The starting design is a 64-residue minibinder that lays its first strand alongside a strand of its target, a SecDF P1 head subdomain domain-containing protein from Pedobacter. All structures and binding effects described here are computed predictions, not experimental findings.

Target sequence: MKALVNTILILIISFGNALSDVPKNKLQSGWYLITDNKTSTSIKLNKSDKVYMIEKEIFISVKSIAHMEVAMERYGNRNNPILNFTLDSDASSKLGSLSSGFNTNRQMGLIINNKLIQVVTIFGEFSGNKISLAGKFTKEELLKLKTSIEDEKH

Starting design: MQPKDAIKPSDVKEDGFPATFIYKGKYYAAEKEDGKYKLVEYDDDMEIESLEEFDSFEDLVDSL

In silico complex, binder last:
């Protein structure tokens, strides 16, 4: 008397790769206003131990970037890559309206690919349409950030 | 009477370094390295207009 149990079901569901490509809580890339509200989303500044709280609503989306350019800043022996952003007119107006408020020390954080890349502090009036990502970035890092932004805009 | 309330970088605590900020319509980067403070001022095209070094945070802020 033999009982044959021949059912070997290997349910190797390779959906894990697709599911891992849709991370939960992915933030839309762009600038978010920084807040002191402890119930807000916390995020660590990339390459730092500083933690910031961000407002839920995006302030300026990367879709509002009209132009991007990786350039080299040169001054004396300084030769560092920089990523320049030219904002569209709507984004420039939002930034100008924010910066014209009395006694407002606003900070905005650039988030790309769920990482807080830079925080900018705004001390009063700003009427320009250009801002930049400067600091301790390699050219390769800035090109990757630019490509990530380009991919998200489409 | 108008408030004398120009918001200025001295209102930012030193623990914000390295710092990027907009002041009087200009873009700045402030860096701390080996006890020195560097202030980079950018023009409208994001080219460096000046780069200055200071011995203290207060000297950097006073330059603005």
């Amino acid at each position: 008397m033999k009982a044959l149990v021949n059912t070997i079901l290997i349910l190797i569901i390779s959906f894990g790769n697709a599911l891992s490509d849709v991370p939960k809580n992915k933030l839309q890339s762009g600038w978010y206003l920084i807040t002191d509200n402890k119930t807000s989303t916390s995020i660590k500044l990339n390459k730092s131990d500083k933690v910031y709280m961000i407002e839920k609503e995006i302030f300026i989306s990367v879709k509002s970037i009209a132009h991007m350019e990786v350039a080299m800043e040169r001054y004396g022996n300084r030769n560092n890559p920089i990523l320049n952003f030219t904002l569209d007119s709507d984004a420039s107006s939002k930034l100008g309206s924010l910066s014209s408020g009395f006694n407002t020390n606003r900070q905005m954080g650039l988030i790309i690919n769920n990482k807080l890349i830079q925080v900018v502090t705004i001390f009063g009036e700003f009427s320009g349409n250009k801002i930049s990502l400067a600091g301790k970035f390699t050219k390769e890092e800035l090109l990757k950030l630019k490509t990530s932004i380009e991919d998200e805009k489409h | 009477m108008q408030p004398k309330d120009a918001i200025k970088p001295s209102d930012v605590k030193e623990d914000g370094f390295p710092a990027t900020f907009i002041y009087k319509g200009k873009y700045y980067a402030a860096e701390k390295e080996d006890g020195k403070y560097k202030l980079v001022e950018y023009d409208d095209d994001m080219e460096i207009e000046s780069l200055e070094e200071f011995d203290s945070f207060e000297d950097l802020v006073d330059s603005l």

The binder's T20 and I22 make backbone hydrogen bonds with target T121 and F123, while its I7, P9, V12, F21 and Y23 gather around that phenylalanine. Farther along, binder Y27 and M46 rest against target I131 and S132, and binder Y42, I48 and L51 cover a patch around target E73, Y75 and R78.

Each design is made from, and compared with, the best so far, called the parent. Residues belong to the binder unless marked as the target's.

## Design 1: D5F and I48D

With D5F and I48D, the binder is predicted to bind much more weakly. D5 has no stable target partner, whereas loop residue I48 lies against target E73 and Y75. An aspartate there may sacrifice packing and repel the glutamate, but the variant cannot be placed reliably, and the edits are not separated.

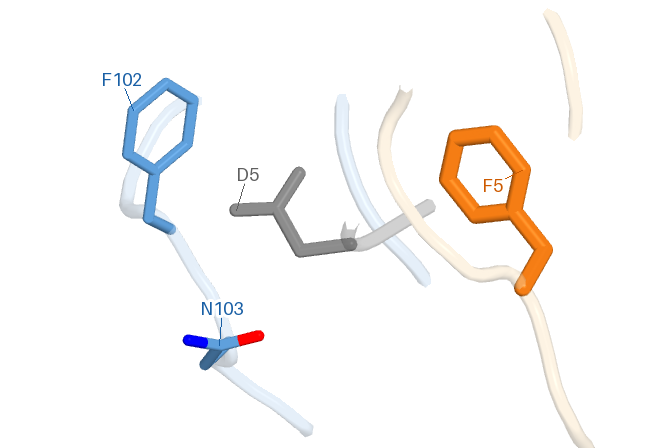
D5F overlaid on the parent's pose near target F102 and N103, with the old side chain gray, the new orange and target residues blue. In every panel, a dashed line is a polar contact in that particular model; the discussion ignores those that don't recur across predictions.

## Design 2: Y42L

Y42L, in the third strand, gives a poorer predicted binder. The tyrosine hydrogen-bonds to target E73 and touches target I82. Leucine is shorter and has no hydroxyl, which plausibly explains the loss, although its own contacts are uncertain.

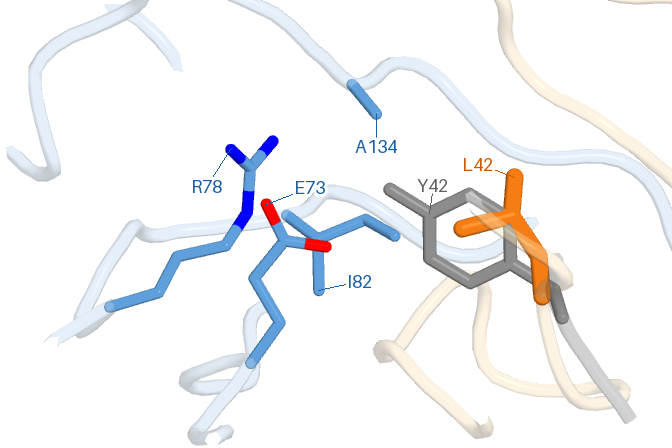
Y42L overlaid on the parent's pose, with target E73, R78 and I82.

## Design 3: Y27K and Y42F

Combining Y27K with Y42F makes predicted binding much weaker. Y27, in the second strand, lies on target I131 and S132 and hydrogen-bonds to the latter's backbone. Lysine gives up that aromatic surface, while F42 loses the hydroxyl that reaches target E73. Either could matter, and no dependable pose emerges.

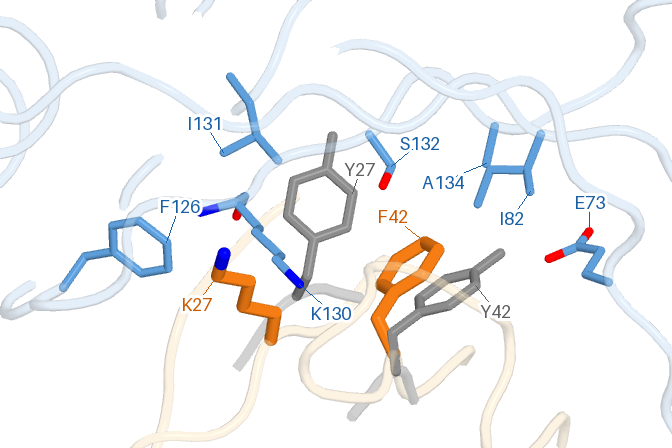
Y27K and Y42F overlaid on the parent's pose, with target E73, I82, I131 and S132.

## Design 4: I48L and L51K

The design carrying I48L and L51K is predicted to bind more weakly. Both original side chains touch target Y75, and L51, in the fourth strand, also meets target R78. The new arrangement is uncertain, but lysine may be unwelcome beside arginine, and leucine's different branching may fit less well.

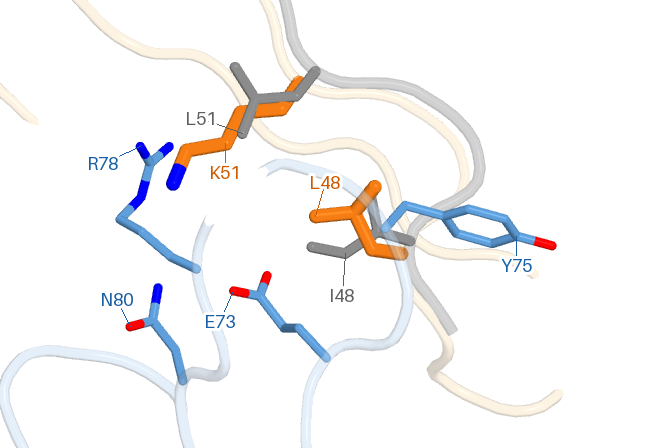
I48L and L51K beside target E73, Y75 and R78.

## Design 5: Y27R and E31N

Y27R with E31N yields a much poorer predicted binder. These second-strand edits remove the ring against target I131 and the charge that pairs with target R78. Both losses are plausible causes, though there is no trustworthy pose to show what replaces them.

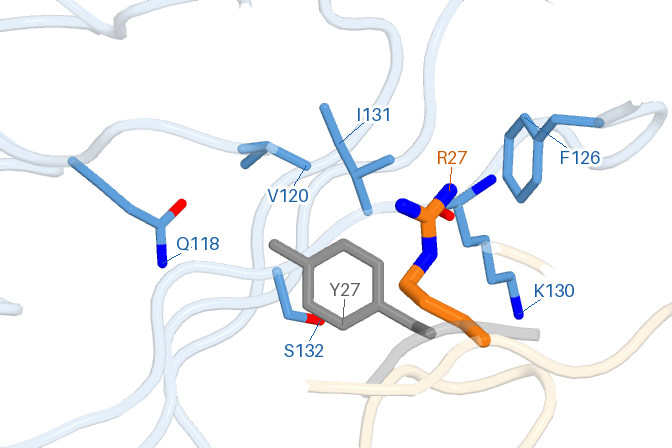
Y27R overlaid on the parent's pose, with target F126, I131 and S132.

## Design 6: Q2F

After Q2F, near the amino terminus, the binder is predicted to bind much more tightly. Glutamine makes no lasting contact, but phenylalanine settles against target F123, probably burying more nonpolar surface.

The pose also shifts. I7, P9 and V12 leave target F123 while A6 joins it, D11 forms a salt bridge with target K50, and F17 meets target K47. The benefit may therefore extend beyond the new ring. This design becomes the parent.

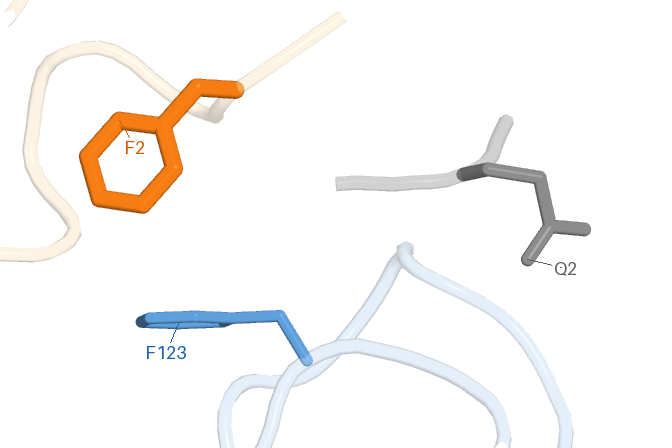
Q2F beside target F123, with the old binder overlaid on the new pose.

## Design 7: T20V and I22V

Two first-strand edits, T20V and I22V, produce a better predicted binder. Valine replaces threonine's hydroxyl with a methyl group, and position 20 now touches target Q118 as well as V120. The smaller V22 lets go of target V120 but stays against target I122 and F126. Backbone pairing survives, consistent with valine's preference for strands. Neither edit can be credited alone, and both are carried forward.

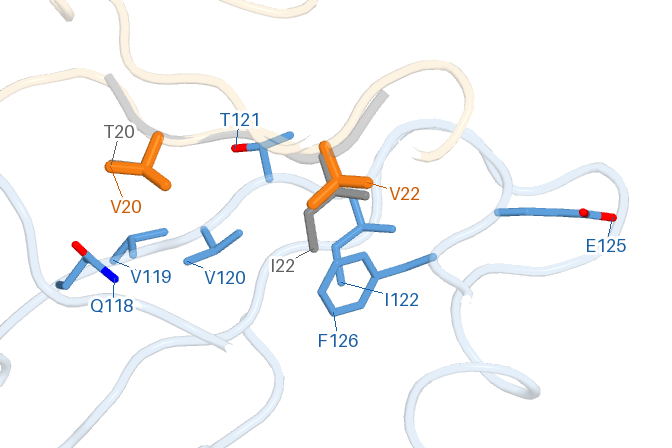
T20V and I22V with target Q118, V120, I122 and F126.

## Design 8: Y27L

Y27L weakens predicted binding. In this parent, tyrosine touches target F126 and hydrogen-bonds to the backbone of target S132. Leucine cannot make that bond and only grazes target V120, I131 and S132. Although Y42 and M46 gain some packing, hydrophobicity alone seems insufficient at position 27.

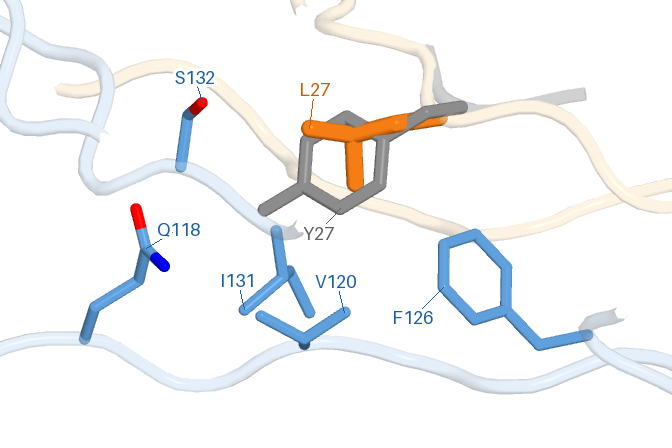
Y27L among target V120, F126, I131 and S132.

## Design 9: K13E and F17N

With the loop edits K13E and F17N, the design is predicted to bind more tightly. Position 13 trades a salt bridge with target D49 for a hydrogen bond to target S48. Where F17 leans on target K47, K136 and F137, asparagine touches target L45 and hydrogen-bonds to the backbone of target N46 and K47.

An acid and a small amide may better complement this polar, lysine-bearing target loop, though their contributions are not separated. The pair enters the parent, despite the loss of G25's backbone bond to target E125.

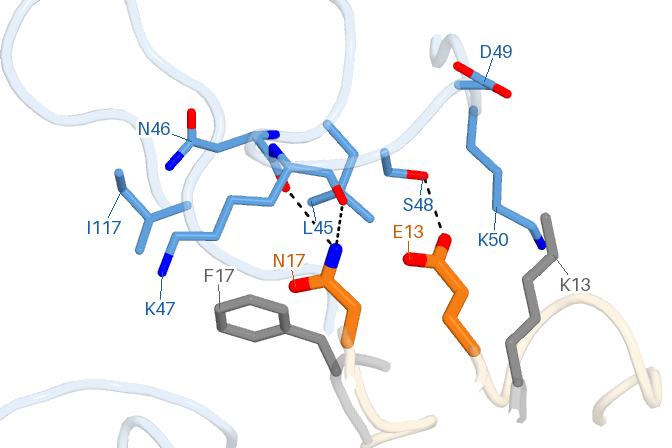
K13E and F17N beside target residues L45 through K50.

## Design 10: I48K

I48K makes a much poorer predicted binder. Isoleucine sits against target E73 and Y75, while lysine finds no steady partner, even with that glutamate nearby. Contacts made by E13 and N17 also slip. Together with designs 1 and 4, this suggests that the site favors isoleucine's nonpolar shape over either charge.

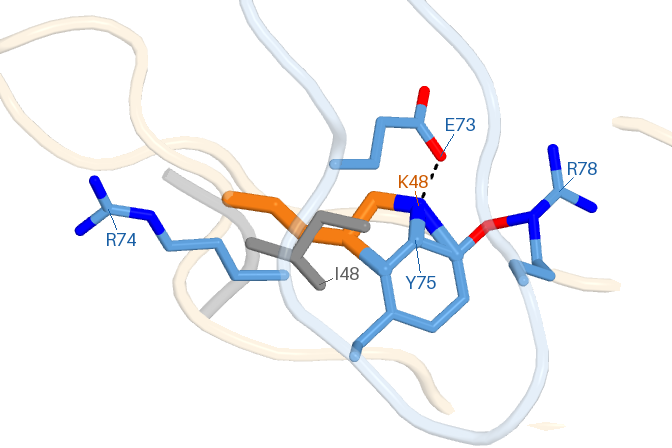
I48K near target E73 and Y75.

## Design 11: F21Y and K24R

Predicted binding is much weaker with F21Y and K24R. F21 contacts target T121 and F123, but tyrosine retains only the latter, and R24 loses the lysine's glancing contact with target F123. The binder shifts, parting E13 from target S48 and N17 from target L45. The added hydroxyl may be hard to accommodate, although the arginine could also contribute.

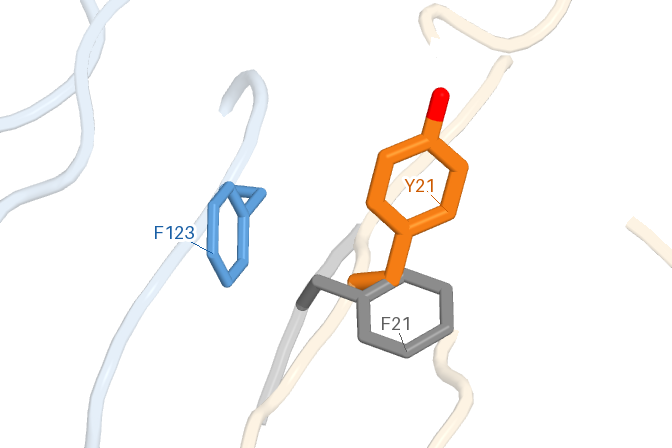
F21Y beside target F123, with the old binder overlaid on the new pose.

## Design 12: E13K and V20I

E13K and V20I together give a poorer predicted binder. Restoring lysine removes the hydrogen bond to target S48, and N17 loses its bond to target N46. I20 keeps valine's partners. The contacts thus point toward the loop, despite a new backbone bond from G16 to target K136, but a cost from the larger I20 remains possible.

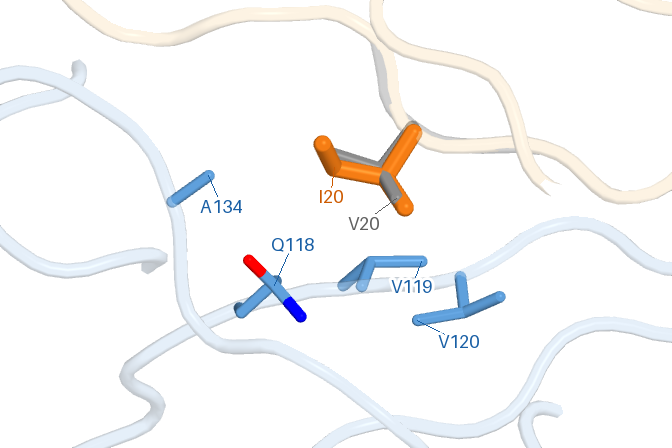
V20I beside target Q118 and V120.

## Design 13: A6V and P18I

The binder bearing A6V and P18I is predicted to bind much more weakly. A6 fits against target F123, whereas valine merely brushes target T121. I18 still touches target G135, as proline does, but neighboring N17 loses target L45 and N46, and E13 loses target S48. Alanine's small size or proline's rigidity may help seat these loops.

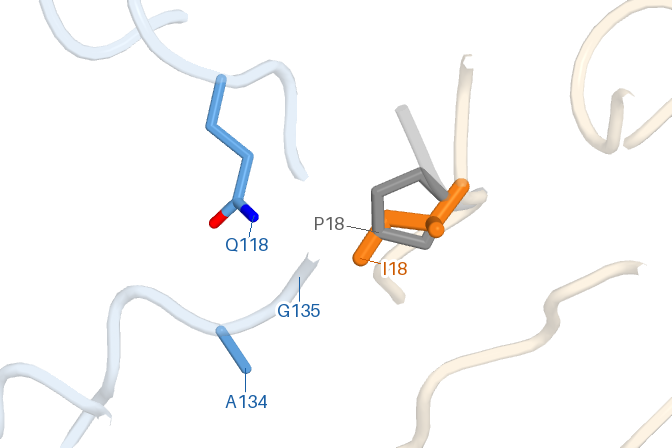
P18I with target Q118, A134 and G135.

## Design 14: E13R and E31K

The charge reversals E13R and E31K leave a much poorer predicted binder. R13 loses the hydrogen bond to target S48, and K31 puts a positive charge beside target R78 in place of a salt bridge. E33 pairs with that arginine instead, apparently without making up the difference.

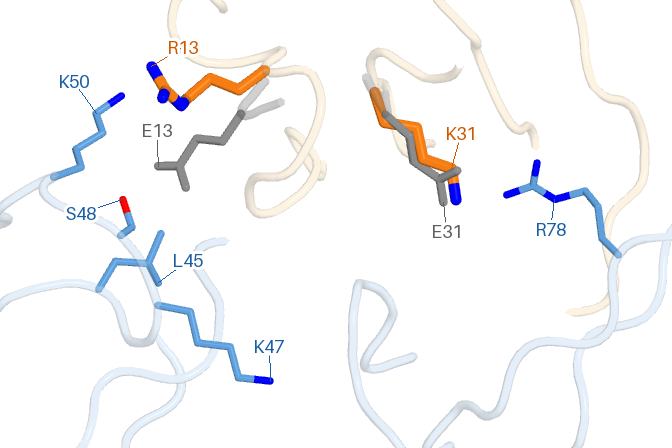
E13R and E31K with target K47, S48, K50 and R78.

## Design 15: F21M and D45H

F21M with D45H is predicted to bind more weakly. Methionine gives up the ring's packing against target F123 and scarcely reaches target T121. Loop residue H45 retains only a faint contact where aspartate forms a salt bridge with target K130. Either loss could account for the result.

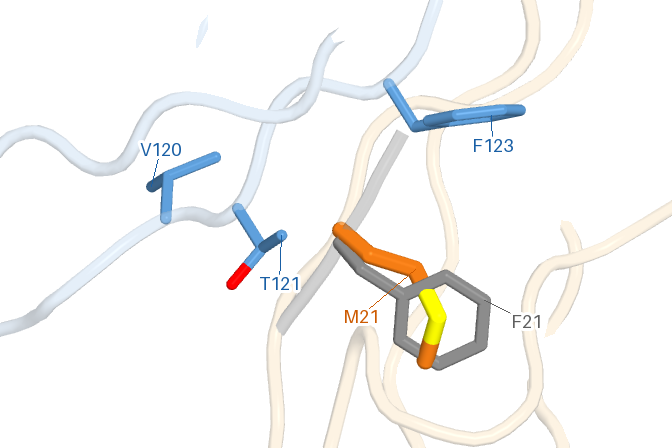
F21M near target V120, T121 and F123.

## Design 16: L51F

L51F results in a poorer predicted binder. Phenylalanine touches target Y75 and R78 just as leucine does, and Y27 gains packing against target S132. The contacts do not explain this outcome.

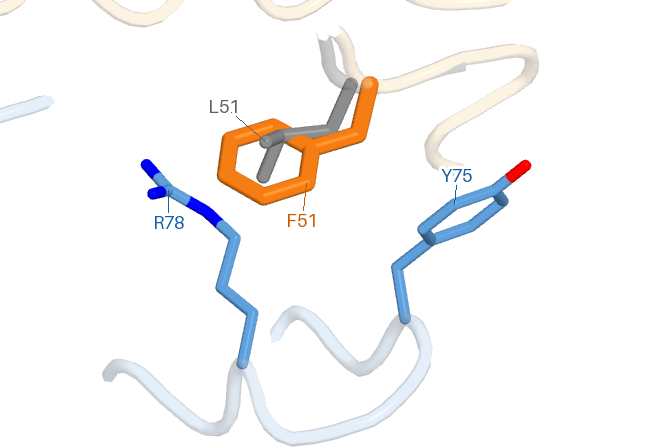
L51F beside target Y75 and R78.

## The final design and the target's preferences

Design 9 is the best overall. It carries Q2F, K13E, F17N, T20V and I22V, and is predicted to bind much more tightly than the starting design.

Final sequence: MFPKDAIKPSDVEEDGNPAVFVYKGKYYAAEKEDGKYKLVEYDDDMEIESLEEFDSFEDLVDSL

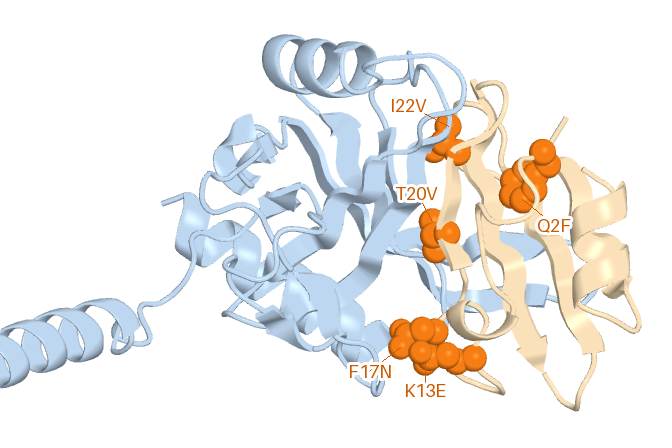
The final complex, with the target pale blue, the binder pale orange and side chains that differ from the start as orange spheres.

The predictions favor a binder strand paired with the backbone of target T121 and F123, with valines at positions 20 and 22. They also favor nonpolar cover for target F123, supplied by F2, A6, F21 and Y23. Phenylalanine at position 2 is the only gain traced to a single edit.

Around this core, they favor tyrosines at 27 and 42, which hydrogen-bond to target S132 and E73, and aliphatic I48 and L51 against target Y75. The target loop from L45 to K50 appears to suit polar partners such as D11, E13 and N17. Acids at 31 and 45 complement target R78 and K130, although these positions, like 13 and 17, are tested only in paired edits.

The clearest things to avoid, by these predictions, are lysine at 48, leucine at 27 or 42, and phenylalanine at 51. Paired edits also caution against aspartate at 48, positive charge at 13, 27, 31 or 51, and replacing A6, P18 or F21.